Editing a minibinder against the ribonuclease P protein component

A lysine on one helix of the bacterial ribonuclease P protein component stood out at this site, because a serine and two acidic side chains of the starting minibinder converged on it. All structures and outcomes here were model predictions, and experiments might show different effects.

Target, from Pseudomonadota: MGDQSPDVDQADHHFRDAYRLRKTDEYSSVFAFKRAIKGRYLIVHFRPNGGDTARLGVVVAKKLARRAVERNRIKRVVREGFRLQRGTLPALDMIVRLHRPLKDATRTSVHEDLSGLLRRLPG

Starting binder: QISLEEAKEELLRFAARFRDFVEDAEDPEEEAEVYVETAESQFEDEIDDSPEFKAYLAEAKKYFNEIVEAVKAERAAQ

Modelled complex:
Amino acid sequence: MGDQSPDVDQADHHFRDAYRLRKTDEYSSVFAFKRAIKGRYLIVHFRPNGGDTARLGVVVAKKLARRAVERNRIKRVVREGFRLQRGTLPALDMIVRLHRPLKDATRTSVHEDLSGLLRRLPG
Amino acid sequence: QISLEEAKEELLRFAARFRDFVEDAEDPEEEAEVYVETAESQFEDEIDDSPEFKAYLAEAKKYFNEIVEAVKAERAAQ
Repeated sequence: MGDQSPDVDQADHHFRDAYRLRKTDEYSSVFAFKRAIKGRYLIVHFRPNGGDTARLGVVVAKKLARRAVERNRIKRVVREGFRLQRGTLPALDMIVRLHRPLKDATRTSVHEDLSGLLRRLPG
Repeated sequence: QISLEEAKEELLRFAARFRDFVEDAEDPEEEAEVYVETAESQFEDEIDDSPEFKAYLAEAKKYFNEIVEAVKAERAAQ
């Protein structure tokens, strides 16, 4: 695969956008469904979407990670874990939300927390 | 990425639904906080750093606080 092509980068971005919650109504719809599972650091809110594939929103509150670079890093870890497992996930809209600070947590700890939560999803 | 104008439209839709969401909430302050944190996190992903949009969001947050206080006052009067 020639990874230097701008068209390849655009295609990768387009596929990521297709699996991402983007509109306020999409986030509100998931929260209104009132289903969630809680891990050590993360909570996964979810709702069946009636479609063919899982979709992801990620929420990292400023009070839990005060620096933008820190929030973006957490979001990237969650998105990577989702991307790696997306093909086996049920057709749910999900919001992965940080619910406690990551003071001593490692990337491995967050990846493990997410992986465990994703395996617990219904379906 | 969305445009500044699209982000303003989304914020208006968010604000329009905010009162209904908080009025149905078991704990208005807690659920309002999650809802606002969600919006902030969402817009951080969707729009480049924009002082104009940040000002719009700050103004919207003042409005959100007023709605939370109004809902709390209504419940206390019942």

That lysine was the target's K75, held by the binder's S41, E44 and D45. The binder's second helix also crossed the target's Y27, F31 and V59, while its first helix ran beside target residues T24 and D25. Each step edited the best design so far and was compared with it.

The first step was E26→D, in a binder loop with no steady hold on the target. The variant outperformed the start in silico and was kept. The shorter aspartate made no steady contact either, so the interface did not explain the gain.

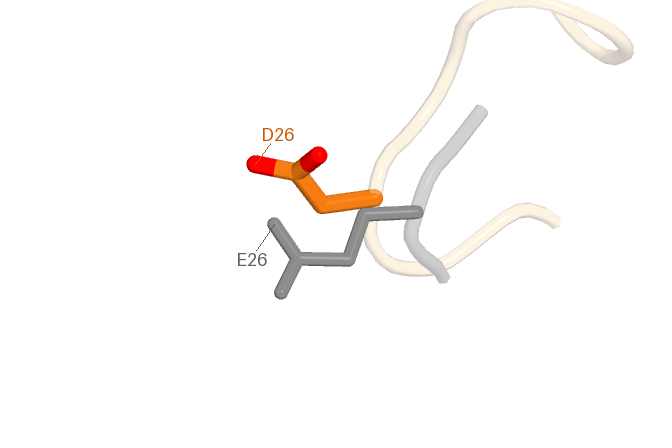
E26→D, with no target residue near enough to draw; close-ups show old side chains in gray, new ones in orange and target residues in blue. Each close-up shows one of several predicted models, with close polar atoms joined by dashes; the text counts only contacts that most of the models share.

Next, E30→Y replaced a second-helix glutamate that had no regular target partner. The predicted effect was negative. The tyrosine hydrogen-bonded to target R97, but the binder's E31 lost its salt bridge to target K34, possibly offsetting the new bond.

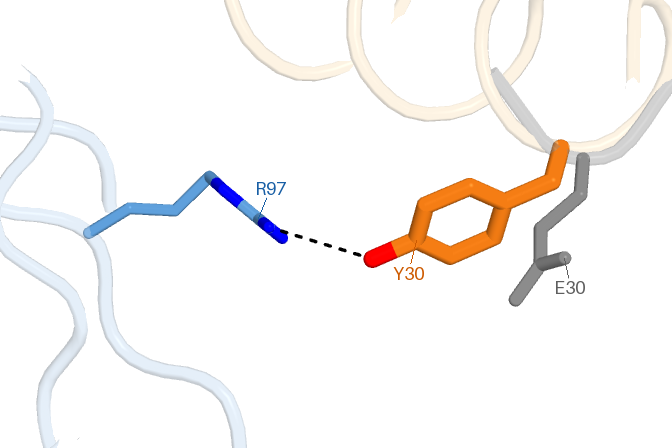
E30→Y with target R97.

F14→I changed a first-helix residue that rested against target T24. It scored below the best design so far. Isoleucine still met T24, but binder E10 lost its salt bridge to target K23, and binder Y35 stopped packing against target S28. The smaller, branched side chain may have supported its neighbours less well.

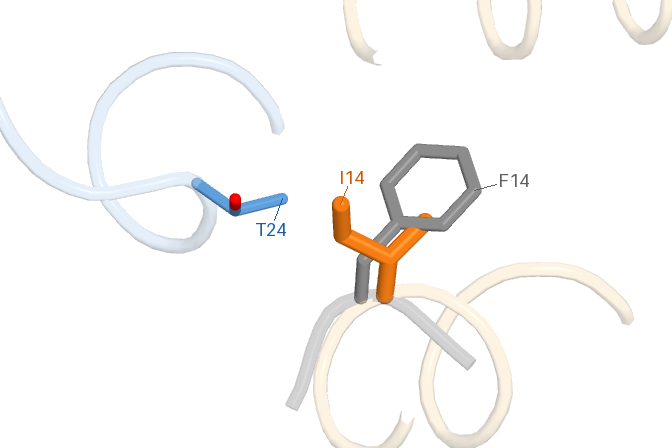
F14→I with target T24.

One step combined E10→K, E33→I and D45→E. In the first helix, E10 had engaged target K23 and T24; in the second, E33 had paired with target K63, and D45 with K75 and R79. The variant underperformed badly in silico, and no reliable bound arrangement emerged. Removing acids that faced lysines was a plausible cause, though no single edit could be blamed.

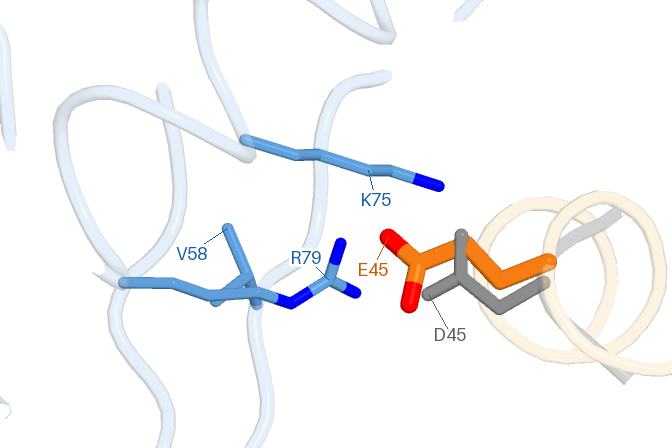
D45→E, overlaid on the earlier complex, with target V58, K75 and R79.

Q1→E, at the binder's free tip, came with E10→Q and D45→W, which replaced the acids paired with target K23, K75 and R79. The predicted effect was strongly negative. E1 only grazed target R22, Q10 had just a backbone hydrogen bond to target T24, and W45 found no steady partner. The lost charge pairs probably mattered, but the edits were not separated.

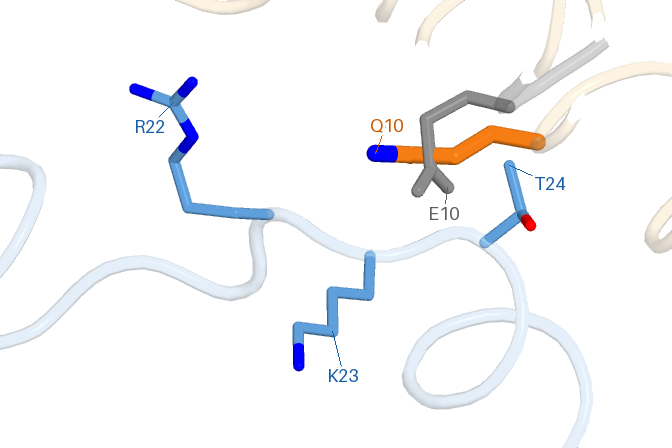
E10→Q with target R22, K23 and T24.

E44→K reversed a second-helix charge that had formed salt bridges with target R71 and K75. This design scored below the best so far. The lysine had no lasting contact and the binder shifted on the target, as might be expected from repulsion by that basic patch.

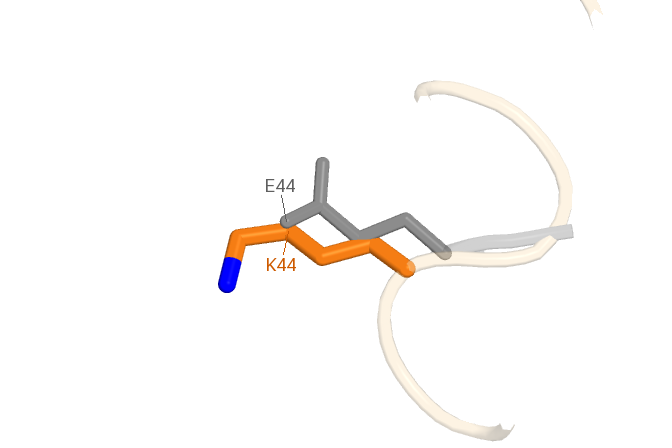
E44→K, with the old binder overlaid on the new arrangement and no target residue near enough to draw.

R13→M, F21→D and D24→S altered first-helix residues that had brushed target T24, F31 and K34, respectively. Together they underperformed in silico. M13 still skimmed T24, while D21 and S24 made no steady contact. Binder R17, V34 and Y35 also lost contacts with target D25, R97 and S28, suggesting a wider loosening.

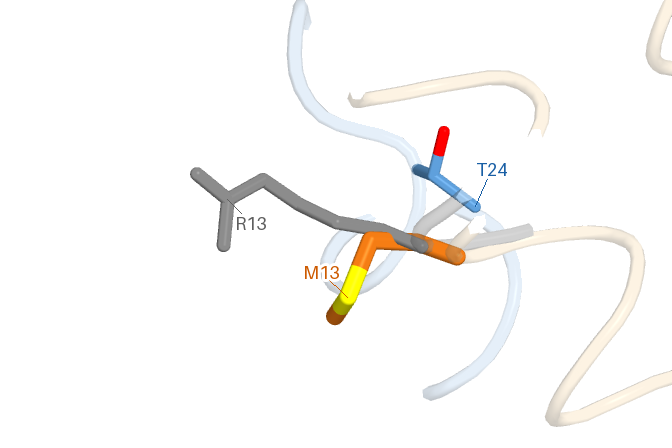
R13→M with target T24.

A25→I enlarged a binder loop residue that lay lightly against target K34. It scored about level with the best design so far and was not kept. Isoleucine packed against K34, but binder E31 lost its salt bridge there and binder S41 its hydrogen bond to the backbone of target V58. Gains and losses may have cancelled.

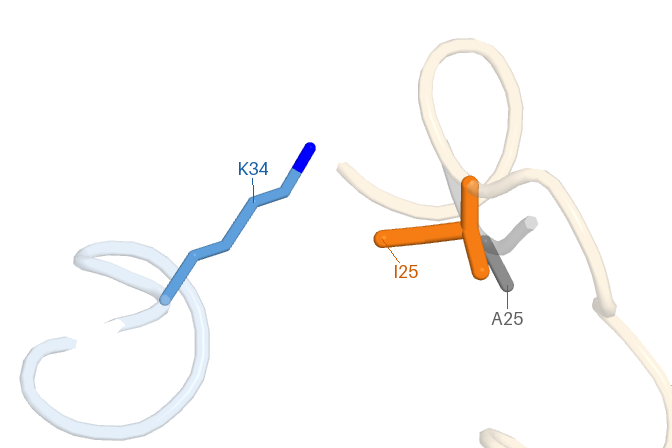
A25→I with target K34.

Y35→F removed the hydroxyl from a second-helix tyrosine that had packed against and hydrogen-bonded to target S28. The variant scored far below the best design so far. Phenylalanine held no steady contact, and binder E31 lost its pairing with target K34. The hydroxyl may have helped seat the ring, although these contacts hardly explained so large a drop.

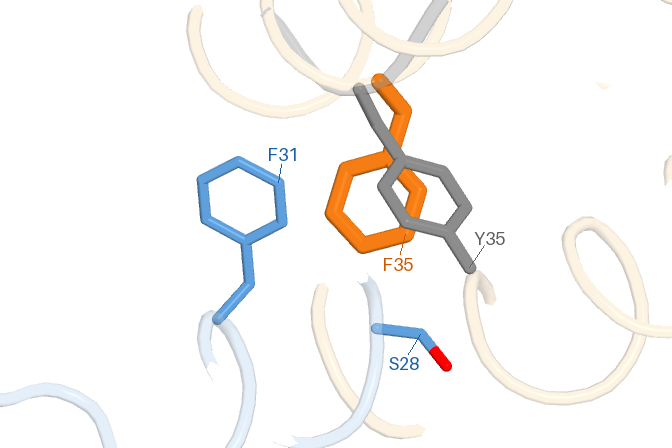
Y35→F with target S28 and F31.

F21→D was then made alone, replacing the ring at the edge of target F31. Its predicted effect was strongly negative. Aspartate made no steady contact, and binder Y35 lost its hydrogen bond to target S28. A charge probably suited this nonpolar spot poorly, though it was unclear why the earlier combination containing this edit had suffered less.

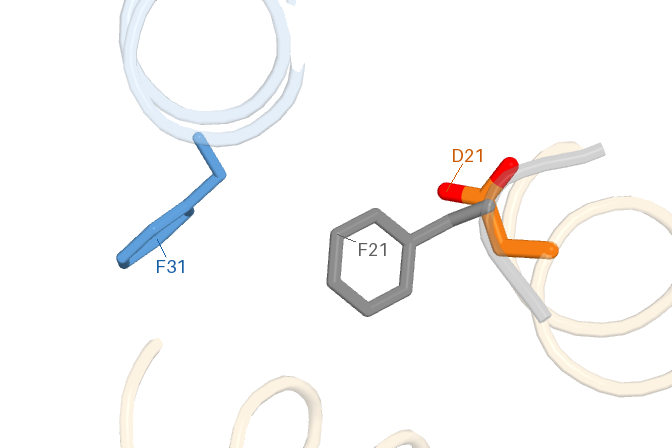
F21→D with target F31.

Q42→Y changed a second-helix glutamine that hydrogen-bonded to the backbone of target R22 and lay against T24 and Y27. It outperformed the best design so far by a wide margin in silico and was carried forward. Tyrosine kept those contacts and added packing against R22, while binder R17 gained contacts with target D25, S28 and S29. The ring likely filled the space better while preserving the hydrogen bond.

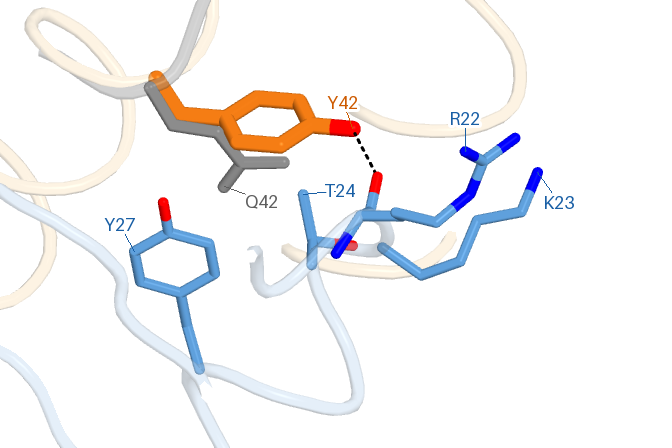
Q42→Y with target R22, K23, T24 and Y27.

F14→T, E40→D and E44→H came together. F14 had leaned on target T24, E40 in the second helix had grazed target K62, and E44 had paired with target R71 and K75. The result scored far below the best design so far. T14 hydrogen-bonded to T24 and H44 to target N72, while D40 had no steady partner. The new bonds apparently could not replace ring packing and salt bridges, though each edit's share was unknown.

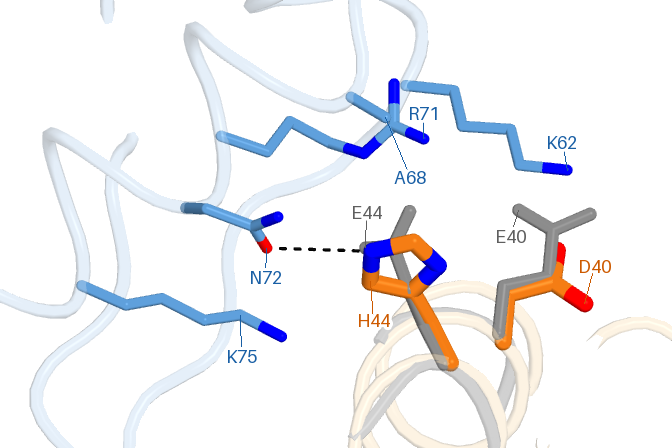
E44→H and E40→D with target K62, A68, R71, N72 and K75.

E10→K, E37→K and E44→R turned three binder acids into bases. E10 had paired with target K23, E37 in the second helix with K63, and E44 with R71 and K75. The predicted effect was severely negative, and the binder could not be placed with confidence. Repulsion from the positive target surface was the likely reason.

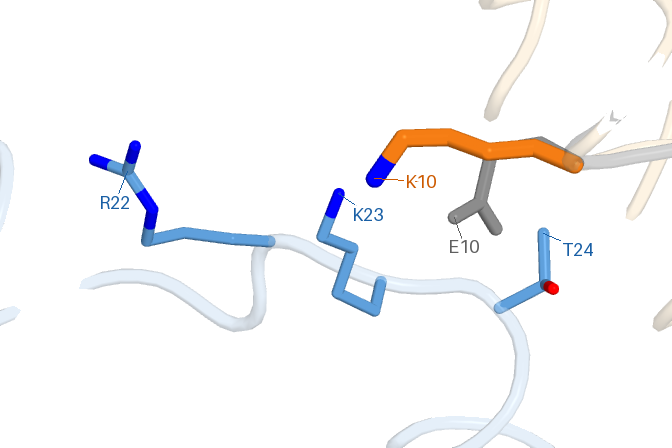
E10→K, overlaid on the earlier complex, with target R22, K23 and T24.

Another step joined R17→K and V22→A, in the first helix, with E30→Y. R17 had formed a salt bridge with target D25 and touched S28 and S29; the other two had no steady contacts. This variant scored above the best design so far, and all three edits were kept. K17 retained only the packing against S28, A22 remained unengaged, and Y30 hydrogen-bonded to target R97. Binder F21 now packed against target A32 and K34, while binder Y35 lost its hydrogen bond to S28. Since E30→Y alone had underperformed on an earlier design, context seemed to matter, and no edit could take sole credit.

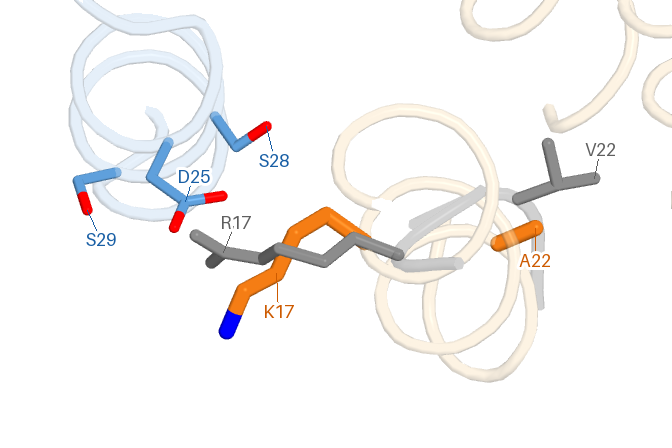
R17→K and V22→A with target D25, S28 and S29.

D27→S changed a binder loop residue without a steady target partner. The predicted effect was neutral, and the edit was dropped. Serine was equally unengaged, which probably explained the indifference.

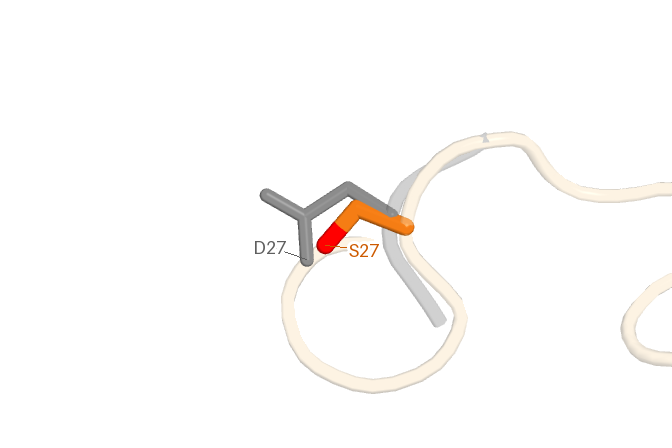
D27→S, with no target residue near enough to draw.

F21→Y altered the ring lying against target F31, A32 and K34. It came with I47→L in a loop and Y56→F in the third helix, neither in steady contact with the target. The combination underperformed in silico. Y21 kept A32 and K34 but lost F31, and the other two stayed unengaged. The hydroxyl may have displaced the ring, though the other edits could have disturbed the binder's fold.

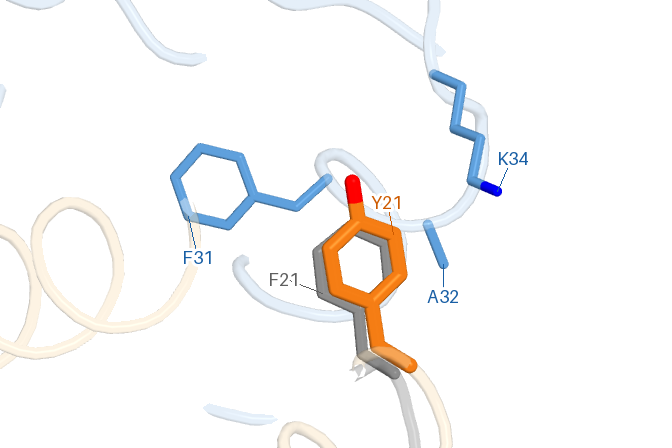
F21→Y with target F31, A32 and K34.

E33→Q neutralized a second-helix acid paired with target K63. It scored about the same as the best design so far and was not adopted. Glutamine only brushed K63; perhaps binder E37, which also paired with that lysine, was enough.

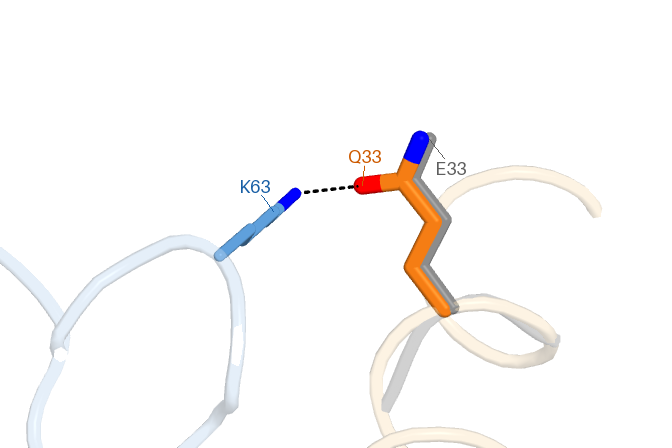
E33→Q with target K63.

The best design overall carried R17→K, V22→A, E26→D, E30→Y and Q42→Y. It scored far above the start, with a confidently predicted interface.

Final binder: QISLEEAKEELLRFAAKFRDFAEDADDPEYEAEVYVETAESYFEDEIDDSPEFKAYLAEAKKYFNEIVEAVKAERAAQ

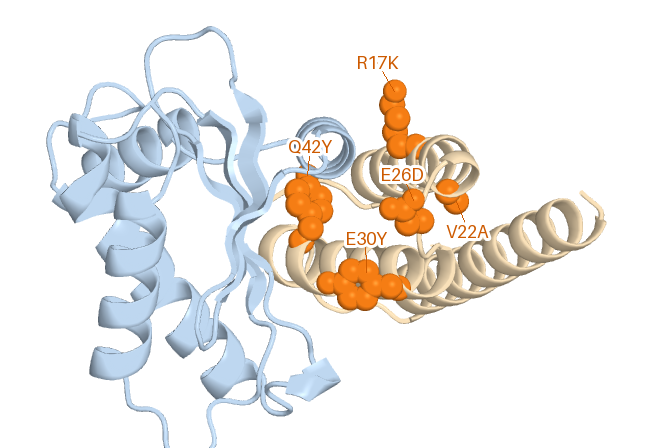
The final complex, with the target in pale blue, the binder in pale orange and side chains that differ from the start as orange spheres.

The predictions favored acids facing this target's basic residues: binder E44 against R71 and K75 and, on evidence from combined edits, D45 against K75 and R79, E10 against K23, and E37 against K63. They also favored aromatic binder residues, with tyrosine at 42 against target R22, T24 and Y27, tyrosine at 35 by target F31, phenylalanine at 21 against F31, and phenylalanine at 14 against T24. Binder V34, T38 and S41 lay against target F31, V59 and the neighbouring backbone, and binder E46 paired with target R20, but these were never varied. Binder positions 25, 27 and 33 tolerated the edits tried. The changes to avoid, by these predictions, were basic residues in place of the interface acids, an acid at 21, a smaller side chain at 14 and loss of the hydroxyl at 35.